User: The target is an anti-anti-sigma factor from Actinomycetes: MASVSEPPSTPFEVHRDRVDPHTVHLVGELDLATRDLLAAALSEAARPGHDLVVDCSQLDFIDASGISVLVHAAGMLGEGRLRLTSLRPGPAELIDLLDLPATVPNLCRDGSTR

The starting design is a 91-residue minibinder: MSREEEIREFKRLAREYLLKKFPEAEEEIEEFFSGDPSPSETIRVLLELAKEHFDDPARALLALSALYPDDKDLAAIIRKRLKKIKKEERQ

The predicted pose of the binder on its target:
Amino acid sequence: MASVSEPPSTPFEVHRDRVDPHTVHLVGELDLATRDLLAAALSEAARPGHDLVVDCSQLDFIDASGISVLVHAAGMLGEGRLRLTSLRPGPAELIDLLDLPATVPNLCRDGSTR
Amino acid sequence: MSREEEIREFKRLAREYLLKKFPEAEEEIEEFFSGDPSPSETIRVLLELAKEHFDDPARALLALSALYPDDKDLAAIIRKRLKKIKKEERQ
Repeated sequence: MASVSEPPSTPFEVHRDRVDPHTVHLVGELDLATRDLLAAALSEAARPGHDLVVDCSQLDFIDASGISVLVHAAGMLGEGRLRLTSLRPGPAELIDLLDLPATVPNLCRDGSTR
Repeated sequence: MSREEEIREFKRLAREYLLKKFPEAEEEIEEFFSGDPSPSETIRVLLELAKEHFDDPARALLALSALYPDDKDLAAIIRKRLKKIKKEERQ
């Protein structure tokens, strides 16, 4: 039998960078229950023609609904790019399954393994 | 549809998926959903119970499409990804 545990939910937080208004920092678990917090933060940080940096170094979990928020935000940037940085292994698996940099034209990731 | 209704529908779809794929585990599945799990907890159980199914990228993508049926952006991404997988499998 697989050992399934239900870890405590990590509160999702999104923080606007103190210096760069086009950088946000994700913390915790992003899913259907919390995706609106991300959508609001990205809407405020996005500016057409500017890159939008999404720091995932403290992101523990993301589901497909969170991916859709990121894709929608990328669509607001025009010639700007949405950059996913510092993805952890778990969230990276979903990004890799969907092959987001190839399937979403102006979305990229840092390419580093983490 | 409100966020609470979306979460309820997602859990309904996840429950139906698990019961269809693993009818022998009905008691365990019903016990899990009786605990009112979060969406992330639900996905973790999906991945654990159906891991051999999700080890196949095409089947994983189809499951995502079924669990988030109204998400047009996701549907377009999945369609593109599935086409690439089919081309790679034919080579």

What is the site like?

Expert: Target L32, A33 and F61 offer nonpolar loop surface beside charged E29, D31, R35 and D63. Target helices add A64, V71 and a patch formed by L94, L97 and L98, bordered by D99 and T103. All structures and binding effects here are predictions from modelled interfaces, not measurements.

User: What do the binder substitutions D71→E and R81→Y do?

Expert: Computed binding goes down sharply. In the parent, meaning the best design so far, D71 hydrogen-bonds to target S68 and R81 to the backbone of target L97. Altered reach may break those bonds, but the variant has no reliable pose to inspect.

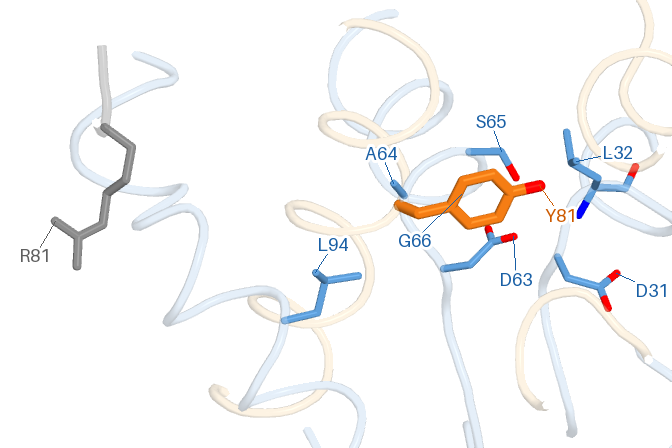
R81→Y overlaid on the parent's pose, with the old side chain gray, the new orange and target residues, including D63, A64 and L94, blue. In every panel, a dashed line is a polar contact in that particular model; the description keeps to bonds found in a majority of the models.

User: What about I77→V with R81→M?

Expert: The pair is predicted to impair binding severely. The parent's I77 rests against target V71, L98 and L100. Valine is shorter, and methionine cannot donate arginine's hydrogen bond, though the new contacts are uncertain.

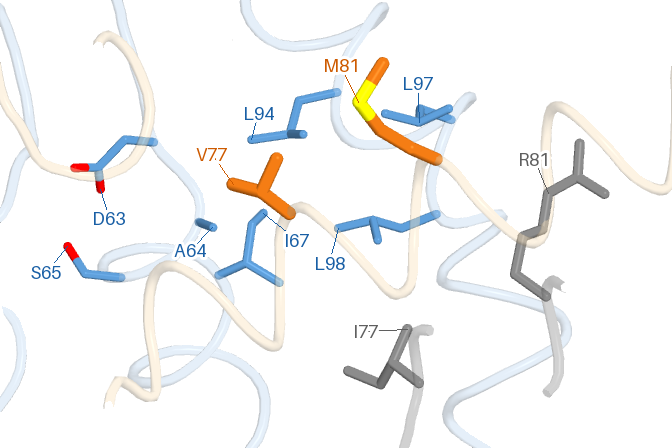
I77→V and R81→M overlaid on the parent's pose, with target L94, L97 and L98.

User: And E6→A with Y68→Q?

Expert: This is expected to be a much weaker binder, with no dependable placement. It gives up E6's salt bridge to target R35 and the ring lying against target L32 and A64; either loss could matter.

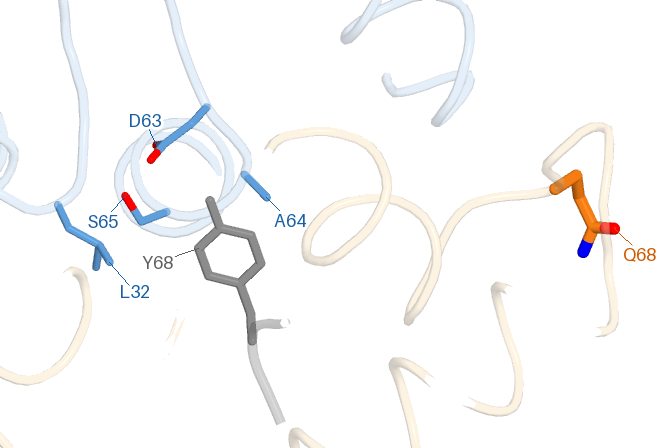
Y68→Q overlaid on the parent's pose, with target L32, D63 and A64.

User: How do R3→L, I43→F and K84→R fare?

Expert: Computed binding goes up, and this design becomes the parent. In helix 3, F43 keeps target F61 and D63 and also reaches A64 and L94, suggesting that the ring fills more space. R84 retains the salt bridge to target D99 and adds a hydrogen bond to T103, while L3 gives up one to target A33. No substitution can be credited alone.

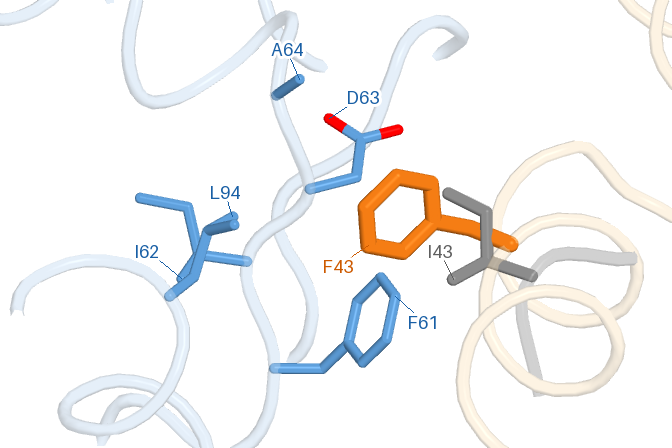
I43→F with target F61, D63, A64 and L94.

User: What follows from D71→E, I77→Y and R84→F?

Expert: They are predicted to diminish binding greatly. Phenylalanine cannot make R84's polar bonds, and tyrosine may crowd the space I77 fills between target V71 and L98. Without a trustworthy pose, this remains inference.

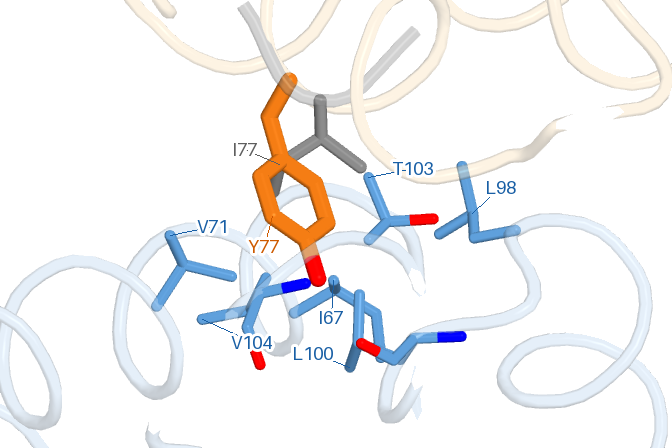
I77→Y overlaid on the parent's pose, with target V71, L98 and L100.

User: And L61→V with I77→V?

Expert: These are predicted to improve binding, and both carry forward. V61 still touches target L97 and L98, while V77 keeps target V71, L98 and L100 but leaves T103. Binder L64 and D73 gain contacts, so smaller side chains may let helices 4 and 5 settle differently. This also makes R81→M the likelier cause of the earlier drop with V77.

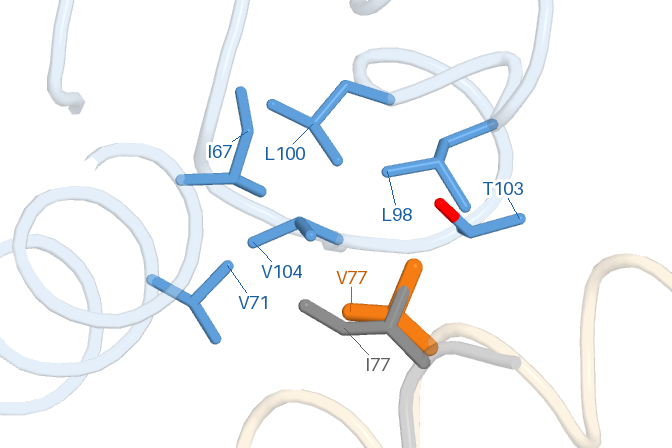
I77→V with target V71, L98 and L100.

User: What about L3→F, I7→L and R84→K?

Expert: Computed binding goes down. In helix 1, F3 gains target L32, but binder F10 loses it and L7 loses target A33, perhaps because the new ring displaces its neighbours. K84 still pairs with target D99 but misses A102.

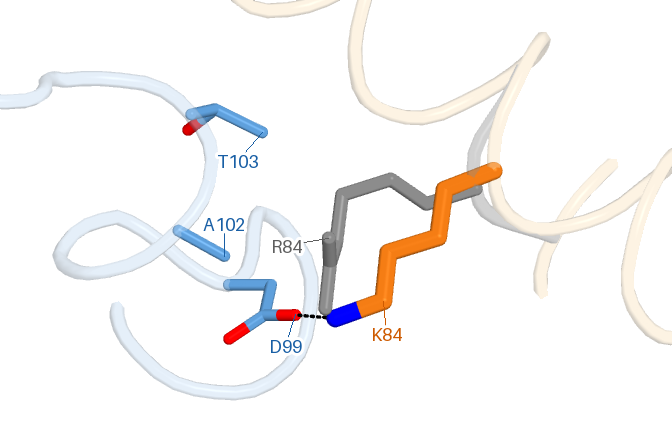
R84→K with target D99, A102 and T103.

User: How does L3→I with P39→R do?

Expert: A far weaker binder is expected. I3 still touches target A33, but R39 keeps only target L32, binder S40 loses its backbone hydrogen bond to target D31, and binder I7 leaves that loop. Rigid proline may help seat helix 3 there.

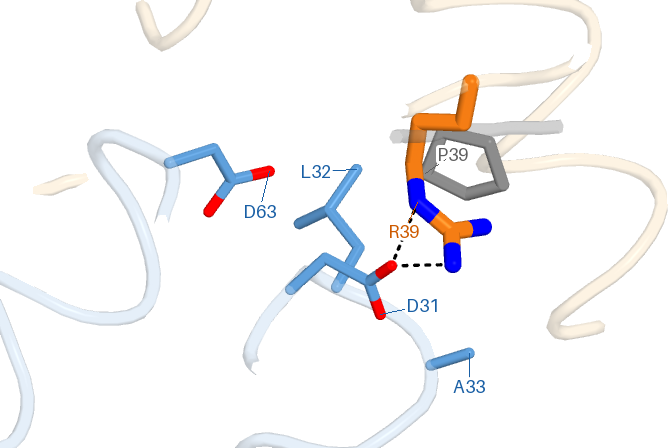
P39→R with target D31, L32 and A33.

User: And P39→R with Y68→N?

Expert: Computed binding drops steeply, with no credible pose. Besides replacing the proline, this removes the ring lying against target A64 and S65, a surface that asparagine is probably too small to cover.

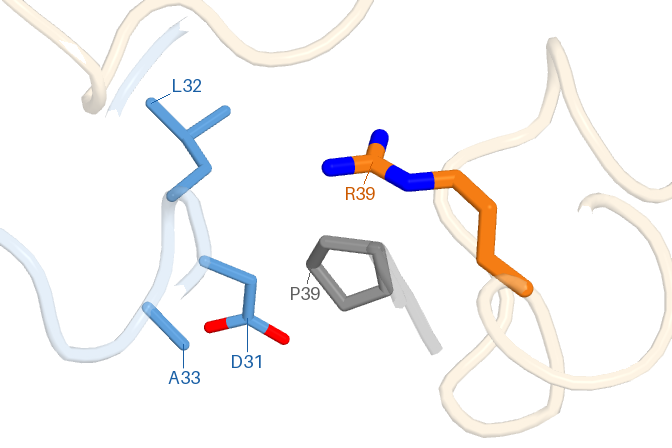
P39→R overlaid on the parent's pose, with target D31, L32 and A33.

User: What do L74→Q and K80→F do in helix 5?

Expert: They are predicted to impair binding heavily. F80 touches target T103 as lysine does, but Q74 trades target A64 for S68, and several contacts shift elsewhere. A polar amide may suit this nonpolar spot poorly.

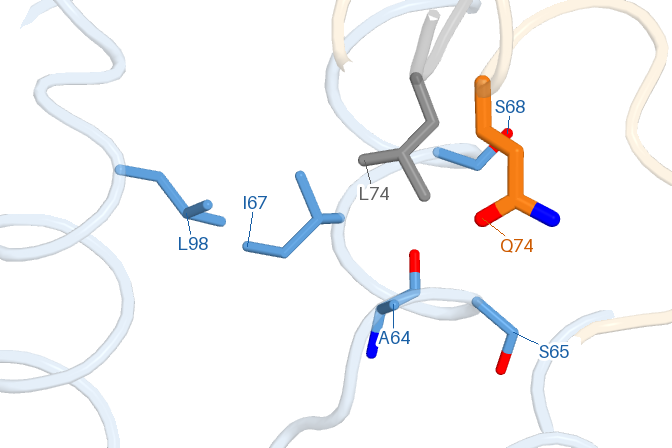
L74→Q with target A64, I67 and S68.

User: What about L64→V with D73→I?

Expert: The pair is predicted to boost binding, giving a new parent. I73 loses aspartate's hydrogen bond to target H72 but still lies against V71 and H72, where a nonpolar side chain may be easier to bury. Binder V64 lets go of target L98, while binder P57 gains target L97 and V61 gains target L94. Either substitution could be responsible.

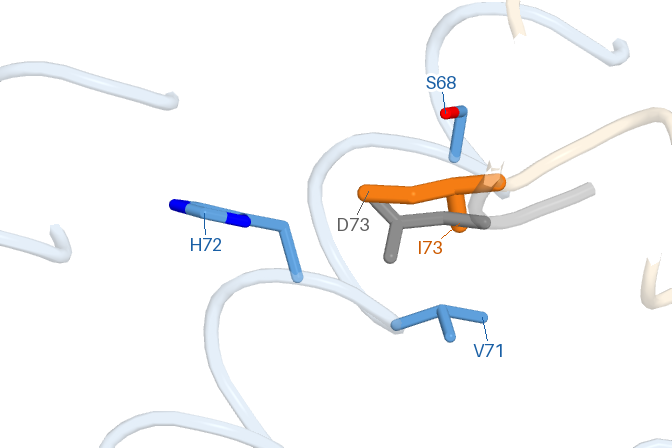
D73→I with target S68, V71 and H72.

User: And P39→D, V61→T and L74→A?

Expert: Computed binding falls a long way, and the placement is unresolved. Plausibly, aspartate repels target D31, threonine brings a hydroxyl into the target's leucine patch, or alanine falls short of target A64.

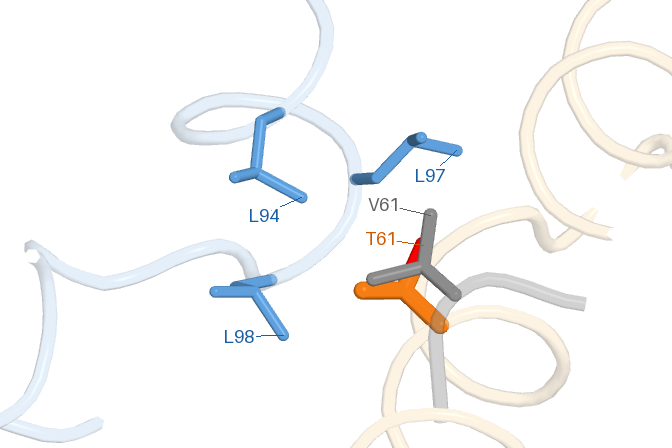
V61→T with target L94, L97 and L98.

User: How do K51→R and L74→I fare?

Expert: Predicted binding is about unchanged, so the parent stays. R51 preserves the salt bridge to target E93, and I74 keeps target A64 while adding I67. Contacts gained and lost elsewhere may cancel out.

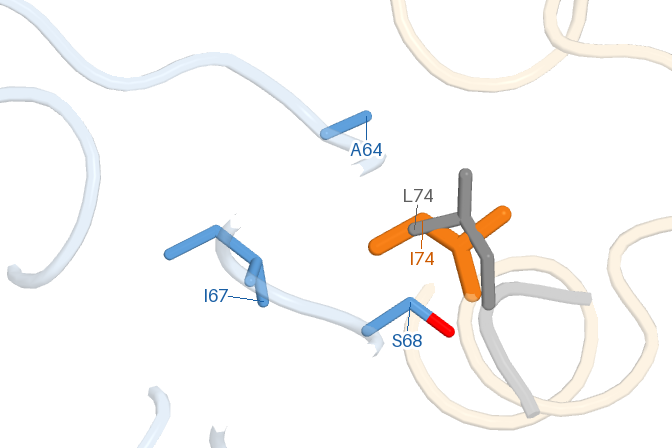
L74→I with target A64, I67 and S68.

User: What about F43→L with R44→E?

Expert: This is expected to be a much weaker binder. In the parent, both residues touch target F61, and R44 pairs with target E29. No firm pose emerges, but glutamate would face a like charge, and leucine offers less surface than the ring.

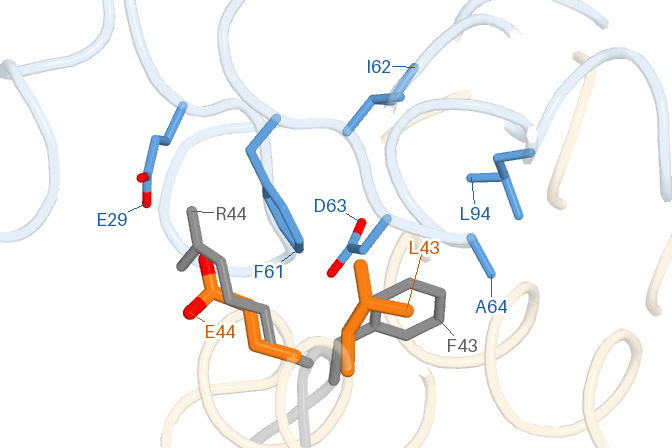
F43→L and R44→E overlaid on the parent's pose, with target E29, F61 and L94.

User: And L3→Y, K51→F and K80→R?

Expert: Together they are predicted to diminish binding sharply. The parent's L3 only grazes target L32 and A33, K51 pairs with target E93, and K80 touches target T103. Losing the salt bridge is one possible cause, but the new interface is too uncertain to tell.

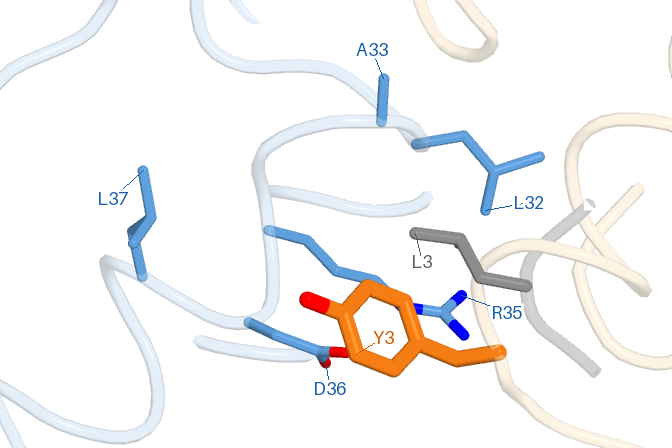
L3→Y overlaid on the parent's pose, with target L32, A33 and R35.

User: What do L3→D and E6→S do?

Expert: Computed binding holds about level, and the parent is kept. S6 loses the salt bridge to target R35 and only brushes L32. D3 pairs with target R35 instead, which may compensate, although it sits near the like charge of target D36.

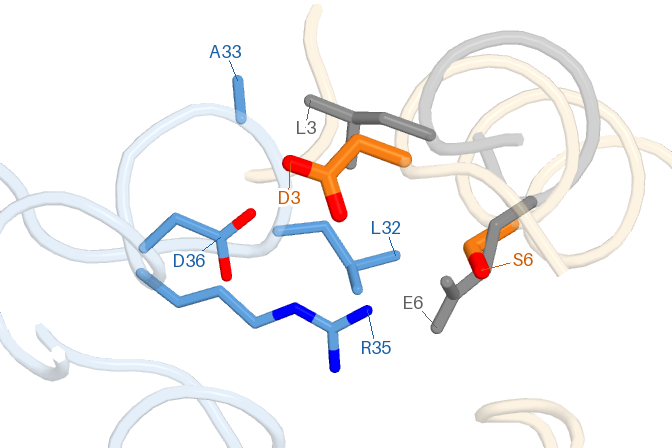
L3→D and E6→S with target L32, R35 and D36.

User: Which design is best overall?

Expert: The one carrying R3→L, I43→F, L61→V, L64→V, D73→I, I77→V and K84→R. Its interface is confidently modelled, and it is expected to be a far stronger binder than the start.

Its sequence is: MSLEEEIREFKRLAREYLLKKFPEAEEEIEEFFSGDPSPSETFRVLLELAKEHFDDPARAVLAVSALYPDDKILAAVIRKRLKRIKKEERQ

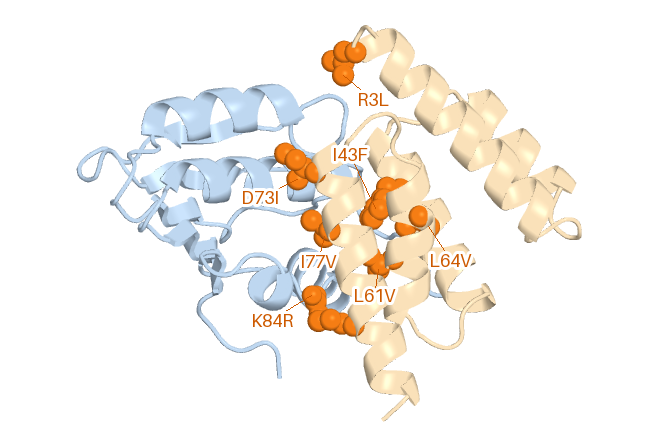
The final complex, with the target pale blue, the binder pale orange and side chains that differ from the start as orange spheres.

User: What does this target want from a binder?

Expert: The predictions favor nonpolar packing edged by complementary charges, though substitutions come in groups, so individual preferences are inferred. Binder I7, F10 and P39 cover target L32, while aromatic F43 and Y68 cover the stretch from target F61 to S65. Compact hydrophobic side chains suit binder position 61 on the leucine patch and positions 73 and 77 around target V71. Position 74 accepts leucine or isoleucine.

Around that core, the predictions favor an acid near target R35 and positive side chains at binder positions 44, 51 and 84, facing target E29, E93 and D99. They also favor keeping the hydrogen bonds from binder S40, D71 and R81. They argue against replacing P39 or R81, removing the rings at 43 and 68, making 61 or 74 polar, enlarging 77, or dropping a salt bridge without supplying another.